# Tuning a nanobody against a bacterial CARD domain-containing protein

A glutamine sits in the middle of this helical binding site, with acidic side chains on one side and a run of leucines on the other. It belongs to a bacterial CARD domain-containing protein, and the binder is a 119-residue nanobody. All structures and binding effects here are predictions from evaluating computer-built interfaces, not measurements.

Target sequence: MASIRRLKKDINYLTDEIVQHGLLINLLYQDVEDKVKDILETALEDRKELMQRVCAKKQTKGVYKQIRKDLIEKVDSSFEKLAELTK

Starting nanobody: QVQLVESGGGLVQAGGSLRLSCTASGRTSSIYLTAWFRQAPGKEREFLATVAGTNGRTYYMDSVKGRFTISRDKGKNTVYLQMDSLKPEDTAVYYCTAVTRLNLFDYYWGQGTQVTVSS

Predicted complex (target, then binder):
């Protein structure tokens, strides 16, 4: 199950990158704290949901490919929202 | 859950150097980010530099870039701020702060260490 272990690591790694980037934005920009909090809370909830799907007992064919696709889409969305705060 | 203690402050001549330490205790493996701030008398607290707890990535404000270096020693739970080419306007109380995975919106602060740069 090396590919499952890699997917779990990627979910955590990319979520950590979002959080660290959001915390930096909160240090650099004024009046963004509430928006940063909302974005980071969403990212943490996305991590929770993706990990639950990875760890589910019954898995369908192609589910890990779909989870990875969803991970990338959610991460891109979070970074886009953070980038909007810097304009 | 995390306690931070700064050390290494003191009196130094302009052009001199000083290394500050921020030593963490408690649930140190949960630290996402450590940062250095300073506050001069009568001024607002100023962000200086940060280092990520997970990948070691650093960021510096322009006011200190090239003069200050942030680094970490994970084995000692310590983050350093090397300050070179010090100026009288660097005189301030220097604080480290950390945020953890458990409470992303709560920052832990140290007590601060005084740095005084004489002309």
């Amino acid at each position: 199950m090396a590919s499952i272990r890699r997917l779990k690591k990627d979910i955590n790694y990319l979520t950590d990158e979002i959080v660290q980037h959001g915390l930096l934005i909160n240090l650099l920009y004024q009046d963004v704290e509430d928006k940063v909090k909302d974005i980071l809370e969403t990212a943490l909830e996305d991590r929770k949901e993706l990990m639950q799907r990875v760890c589910a007992k019954k898995q369908t064919k192609g589910v890990y490919k779909q989870i990875r696709k969803d991970l990338i889409e959610k991460v891109d969305s979070s970074f886009e929202k953070l980038a909007e705060l810097t304009k | 859950q995390v306690q931070l203690v700064e050390s290494g402050g003191g009196l130094v001549q302009a052009g001199g150097s000083l290394r500050l330490s921020c030593t963490a205790s408690g649930r140190t493996s949960s630290i996402y980010l450590t940062a250095w701030f300073r506050q001069a008398p009568g001024k607002e607290r100023e962000f200086l530099a940060t280092v990520a707890g997970t990948n070691g990535r650093t960021y510096y404000m322009d006011s200190v870039k090239g003069r200050f270096t942030i680094s970490r020693d994970k084995g000692k739970n310590t983050v350093y701020l090397q300050m070179d080419s010090l100026k009288p306007e660097d005189t301030a109380v220097y604080y480290c702060t950390a945020v953890t995975r458990l409470n992303l919106f709560d920052y832990y602060w140290g007590q601060g260490t005084q740095v005084t740069v004489s002309s």

Numbering is sequential along each chain rather than by an antibody scheme, and mutations are always in the nanobody. Initially, CDR1 and CDR2 meet target D16, E17 and the central Q20, while framework F37, F47 and M61 cover target L24, L27 and L28. CDR3 reaches across to target K37 and L40. Each round modifies the running best, beginning with this design.

## Round 1: T50I/Y107H

This pair is predicted to weaken binding greatly. T50 in CDR2 only grazes target L24, while Y107 in CDR3 rests on target L27. The variant has no reliable pose, so any explanation is inference: isoleucine may crowd its neighbours, or the smaller, more polar histidine may cover leucine poorly.

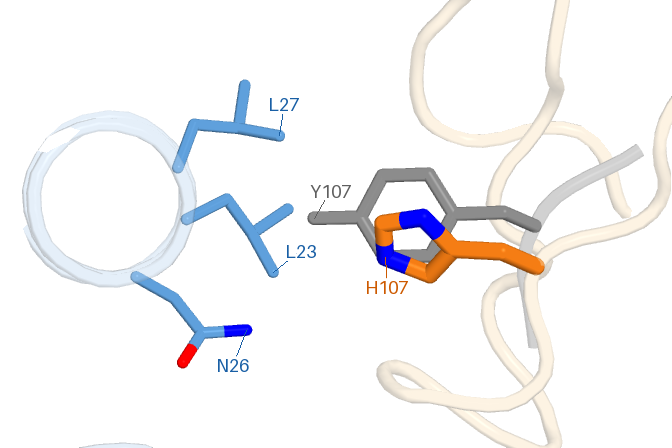
Y107H near target L23, N26 and L27, with the old side chain gray, the new one orange and target residues blue. Only one of the repeated predictions is pictured each time, with dashes for its possible hydrogen bonds; the discussion ignores those that don't recur across predictions.

## Round 2: Y32N/A52S

These mutations are expected to hurt. Y32 in CDR1 hydrogen-bonds to target D16 and lies against D16 and V19, while A52 in CDR2 touches target Q20. Both replacements can form hydrogen bonds, but asparagine gives up the ring's broad surface. No dependable pose emerges to show whether that is the cause.

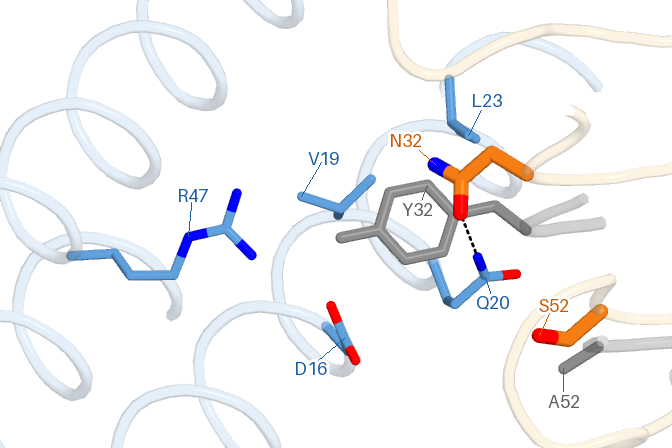
Y32N/A52S with target D16, V19, Q20, L23 and R47.

## Round 3: Y32F/V99T/F105Y

The modelled interaction gets stronger, and this becomes the running best. F32 loses the hydrogen bond to target D16 but extends its packing to target Q20 and L23. In CDR3, Y105 keeps target K37 and L40 and adds packing and a hydrogen bond with target E41. T99 only brushes target L23, which valine sat against.

Nearby, nanobody L33 picks up target L23, and R101 forms a salt bridge with target D16. The hydroxyl may be more useful at 105 than at 32, though no mutation is tested alone.

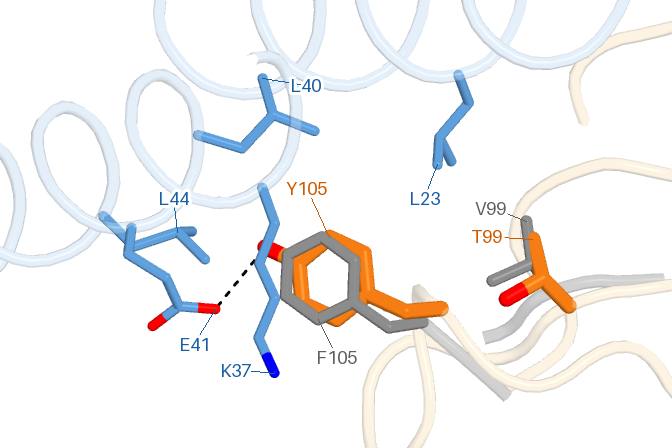
F105Y and V99T with target L23, K37, L40, E41 and L44.

## Round 4: A52E/Y59S

This CDR2 pair is predicted to be very harmful. A52 lies against target Q20, and Y59 spans target L24 and L28. No trustworthy pose results. Plausibly, glutamate brings unwelcome bulk and charge near target E17, while serine is too short to cover the leucines.

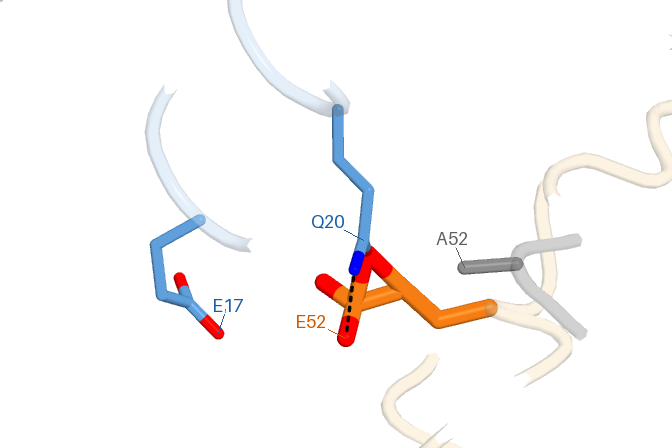
A52E beside target E17 and Q20.

## Round 5: L104G/Y105M

Here the modelled interaction gets much weaker, with no convincing pose. In the running best, L104 contacts target V19, and Y105 contacts target K37, L40 and E41. Glycine removes a hydrophobic side chain and may loosen CDR3, while methionine cannot reproduce the tyrosine's hydrogen bond.

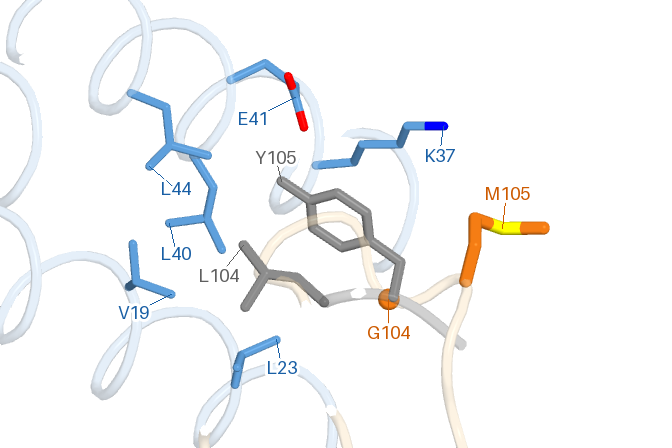
L104G/Y105M laid onto the earlier design's pose, with target V19, L23, K37, L40, E41 and L44.

## Round 6: F32A/L33M/T54S

All three together are expected to hurt badly. F32 covers target D16, V19, Q20 and L23, L33 also touches target L23, and T54 in CDR2 hydrogen-bonds to target Q20. The variant cannot be placed reliably. Losing the ring is the most drastic chemical change, which makes F32A a suspect.

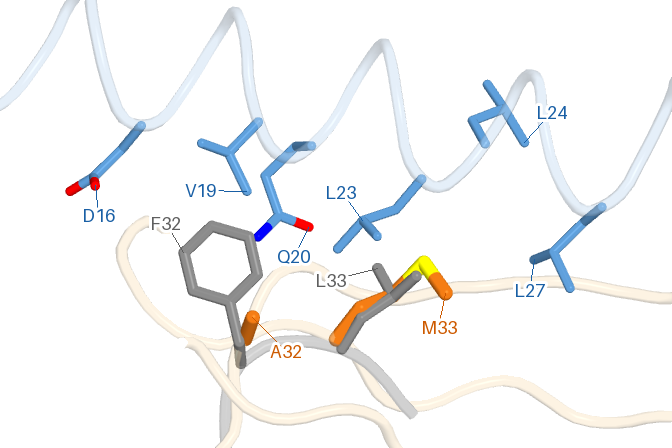
F32A and L33M with target D16, V19, Q20, L23, L24 and L27.

## Round 7: F32A/T54L/Y105N

This combination is predicted to weaken binding sharply, again without a dependable pose. Besides losing the F32 ring, it removes the T54 hydroxyl that bonds to target Q20. Asparagine at 105 is polar but probably too short to replace tyrosine against target K37, L40 and E41.

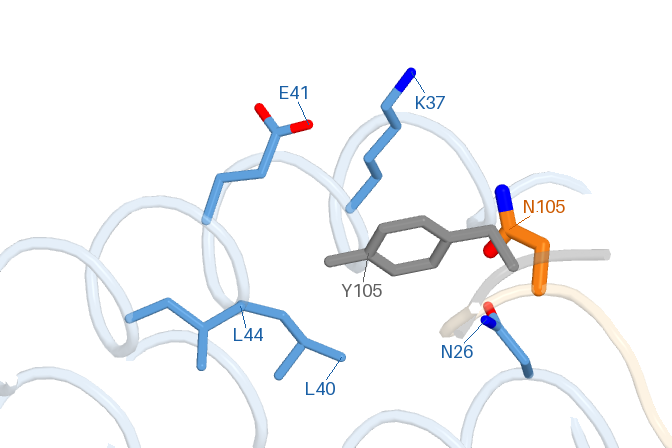
Y105N with target N26, K37, L40, E41 and L44.

## Round 8: T54S/R101S/Y105F

The trio is predicted to be harmful. S54 hydrogen-bonds to target D16 instead of Q20, and S101 loses the salt bridge to target D16. F105 keeps target K37 and L40 but trades E41 for L23, E33 and V36. The extra packing apparently does not repay the lost polar interactions.

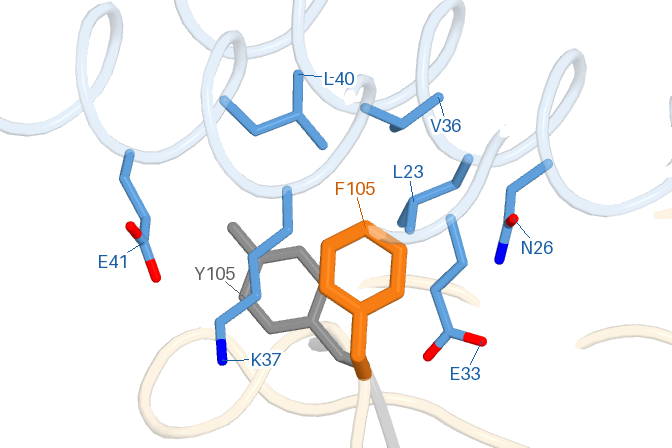
Y105F with target L23, E33, V36, K37, L40 and E41.

## Round 9: T54V/R101A/L104F

These changes are expected to hurt a great deal, and the pose is unresolved. Valine cannot make the T54 hydrogen bond to target Q20, and alanine cannot make the R101 salt bridge to target D16. Phenylalanine may also be too bulky where L104 meets target V19.

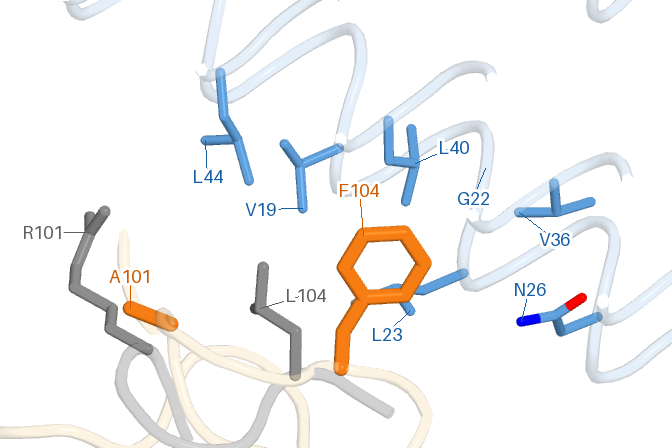
L104F and R101A laid onto the earlier design's pose, with target V19, L23, L40 and L44.

## Round 10: T54S/Y107W

This pair is predicted to strengthen binding greatly and becomes the running best. W107 rests on target L27 as tyrosine did, and framework F47 regains contact with target L24. S54 only skims target D16 and Q20, giving up threonine's hydrogen bond. The larger indole may cover the leucine better, but the contacts do not establish which mutation is responsible.

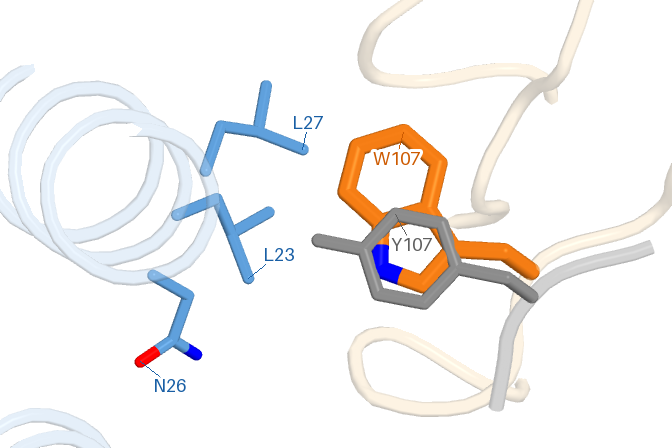
Y107W with target L23, N26 and L27.

## Round 11: L33R/R101Y

The modelled interaction becomes far weaker. R33 hydrogen-bonds to the side chain and backbone of target Q20 but gives up leucine's packing on target L23. Y101 hardly reaches target D16, losing the salt bridge, although it also removes a positive charge near target R47.

Framework F47 and M61 lose target L24 and L28, respectively, and Y105 loses its bond to target E41. The new hydrogen bonds seem poor compensation.

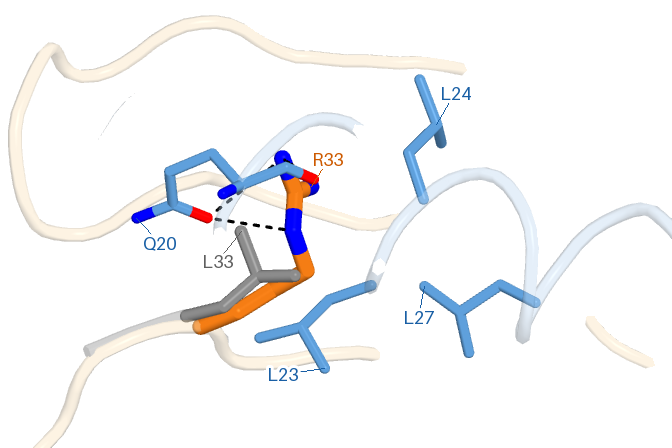
L33R with target Q20, L23, L24 and L27.

## Round 12: R57Y/L104F

These two are predicted to be strongly harmful. In CDR2, Y57 lies against target Q20 in place of arginine's salt bridge to target E17. F104 leaves target V19 for L23, L40 and L44, and Y105 switches its hydrogen bond from target E41 to the K37 backbone. R101 no longer sits close to target R47. The larger ring at 104 may be displacing the loop.

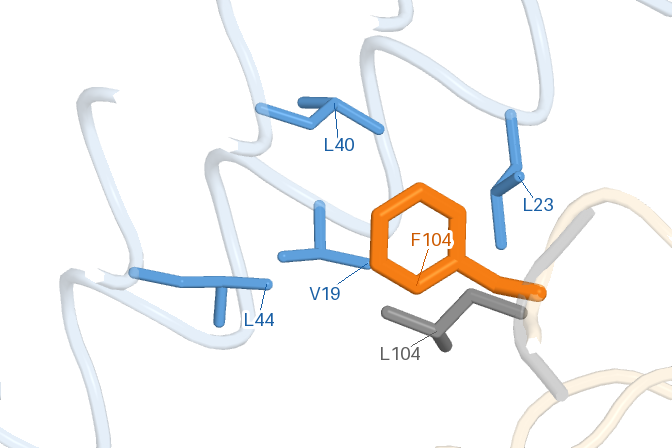
L104F with target V19, L23, L40 and L44.

## Round 13: G53A/L102D

This pair is expected to help, and it is carried forward. Neither position 53 in CDR2 nor 102 in CDR3 touches the target consistently, before or after, so contacts do not explain the gain. Alanine might stiffen its loop, and aspartate might suit an exposed position better than leucine.

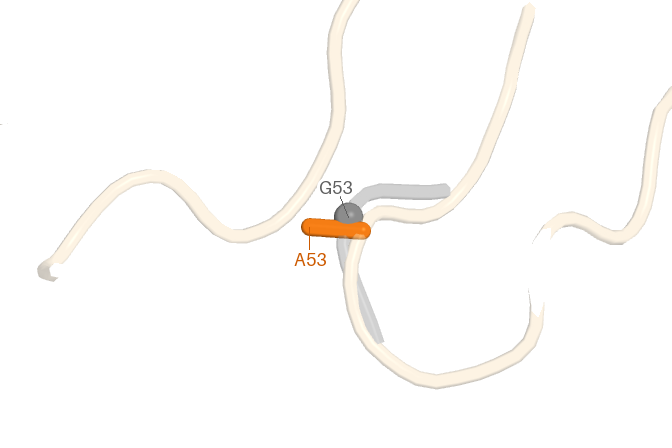
G53A, with no target residue close enough to draw.

## Round 14: Y59S/W107D

A large weakening of binding is predicted, with no reliable pose. Y59 covers target L24 and L28, and W107 covers target L27. Replacing both rings with small polar groups, one of them charged, probably leaves this hydrophobic patch without a matching surface.

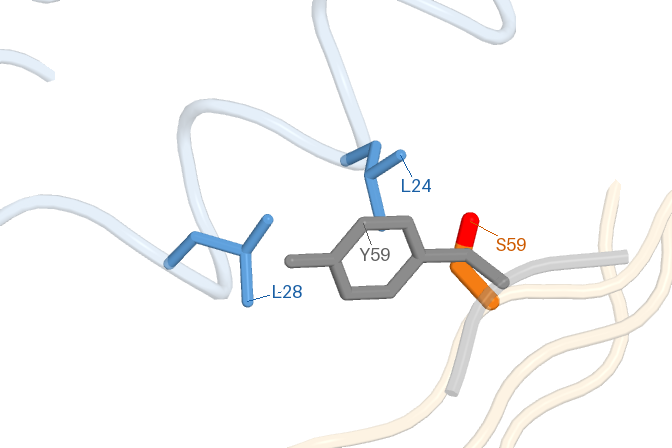
Y59S with target L24 and L28.

## Round 15: F32L/R57S/W107Y

The modelled interaction weakens substantially. L32 holds target V19, Q20 and L23 but loses D16, and S57 loses the salt bridge to target E17. Y107 leaves target L27 and merely grazes N26. T99 gains target L23, but M61 loses target L28 and Y105 loses target E41. Three smaller side chains appear to loosen the whole fit.

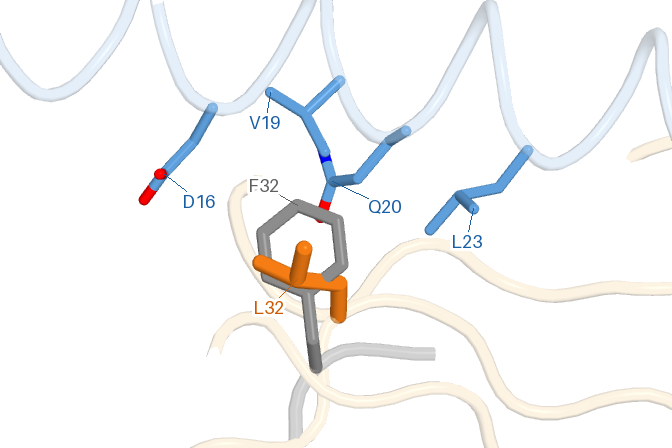
F32L with target D16, V19, Q20 and L23.

## Round 16: L33M/R57N

This pair is predicted to be harmless but offers no clear gain, so the running best stays. M33 keeps target L23 and adds L24, while N57 replaces the salt bridge to target E17 with a hydrogen bond. Each preserves the general character of its contact, which may explain the tolerance.

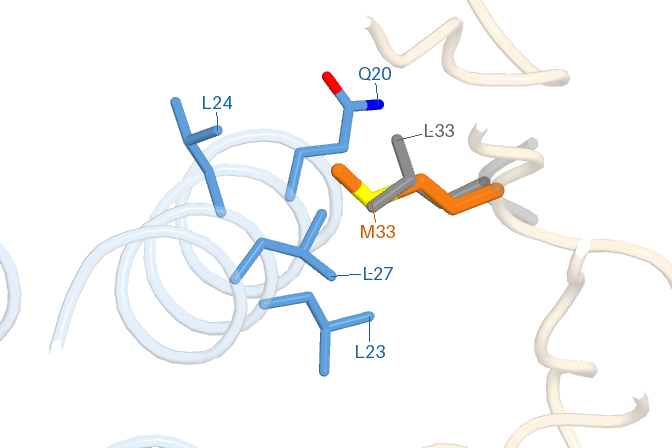
L33M with target Q20, L23, L24 and L27.

## Round 17: A52L/Y59H

These mutations are expected to hurt severely. L52 still touches target Q20. H59 hydrogen-bonds to that glutamine and keeps target L24 but loses L28. L33 gains target Q20 and R57 adds contacts with target Y13 and E17, while Y105 stops packing against target E41. Crowding near the glutamine or poorer leucine coverage could outweigh the additions.

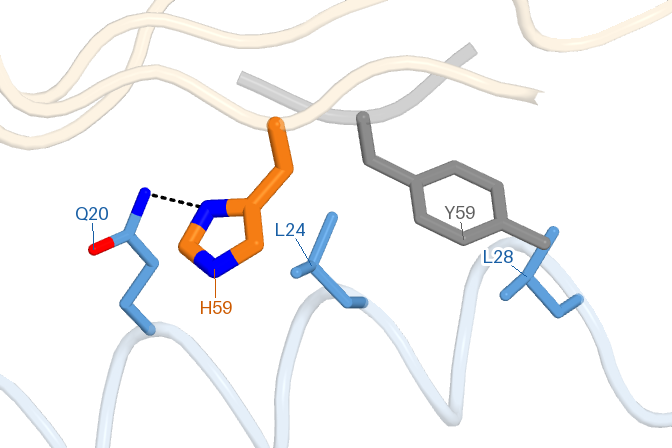
Y59H with target Q20, L24 and L28.

## Round 18: R57L/R101D

This pair is predicted to weaken binding. L57 only brushes target E17 and Q20, and D101 makes no lasting contact. The like-charge pairing with target R47 is gone, but so are the salt bridges to target D16 and E17, which likely matter more.

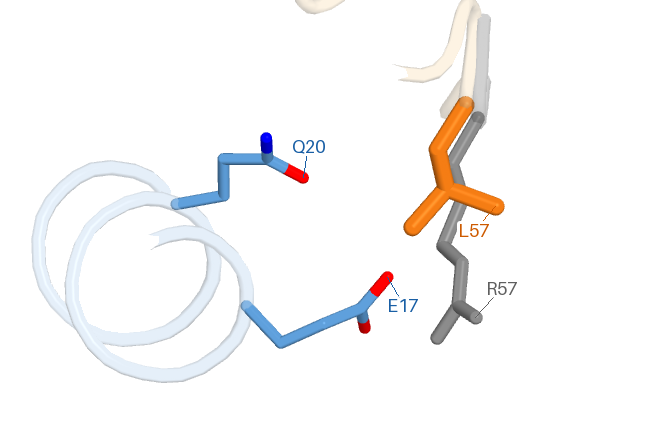
R57L with target E17 and Q20.

## The overall best design

The best design comes from round 13 and carries Y32F/G53A/T54S/V99T/L102D/F105Y/Y107W. It is predicted to bind far more strongly than the starting nanobody, with a confidently modelled interface.

Final nanobody: QVQLVESGGGLVQAGGSLRLSCTASGRTSSIFLTAWFRQAPGKEREFLATVAASNGRTYYMDSVKGRFTISRDKGKNTVYLQMDSLKPEDTAVYYCTATTRDNLYDWYWGQGTQVTVSS

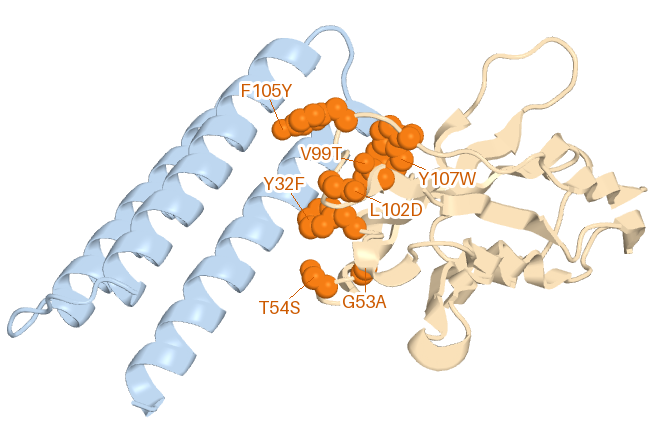
The final complex, with the target pale blue, the nanobody pale orange and side chains that differ from the start as orange spheres.

## What this target wants from a binder

The predictions favor broad hydrophobic cover over target L23, L24, L27 and L28. Nanobody W107 and Y59 supply it alongside framework F37, F47 and M61, with leucine or methionine at 33. Around target V19 and Q20, they favor phenylalanine at 32, leucine at 104 and a small alanine at 52.

At the acidic edges, the preferred partners are R101 for target D16, Y105 for target E41, and arginine at 57 for target E17. Asparagine at 57 is tolerated when paired with L33M.

The predictions argue against shrinking the aromatic side chains, putting charge against the leucines, enlarging 52 or 104, or leaving the acidic residues unpartnered. Extra hydrogen bonds to target Q20 do not rescue designs that lose packing. Because every round combines mutations, these single-position preferences remain inferences.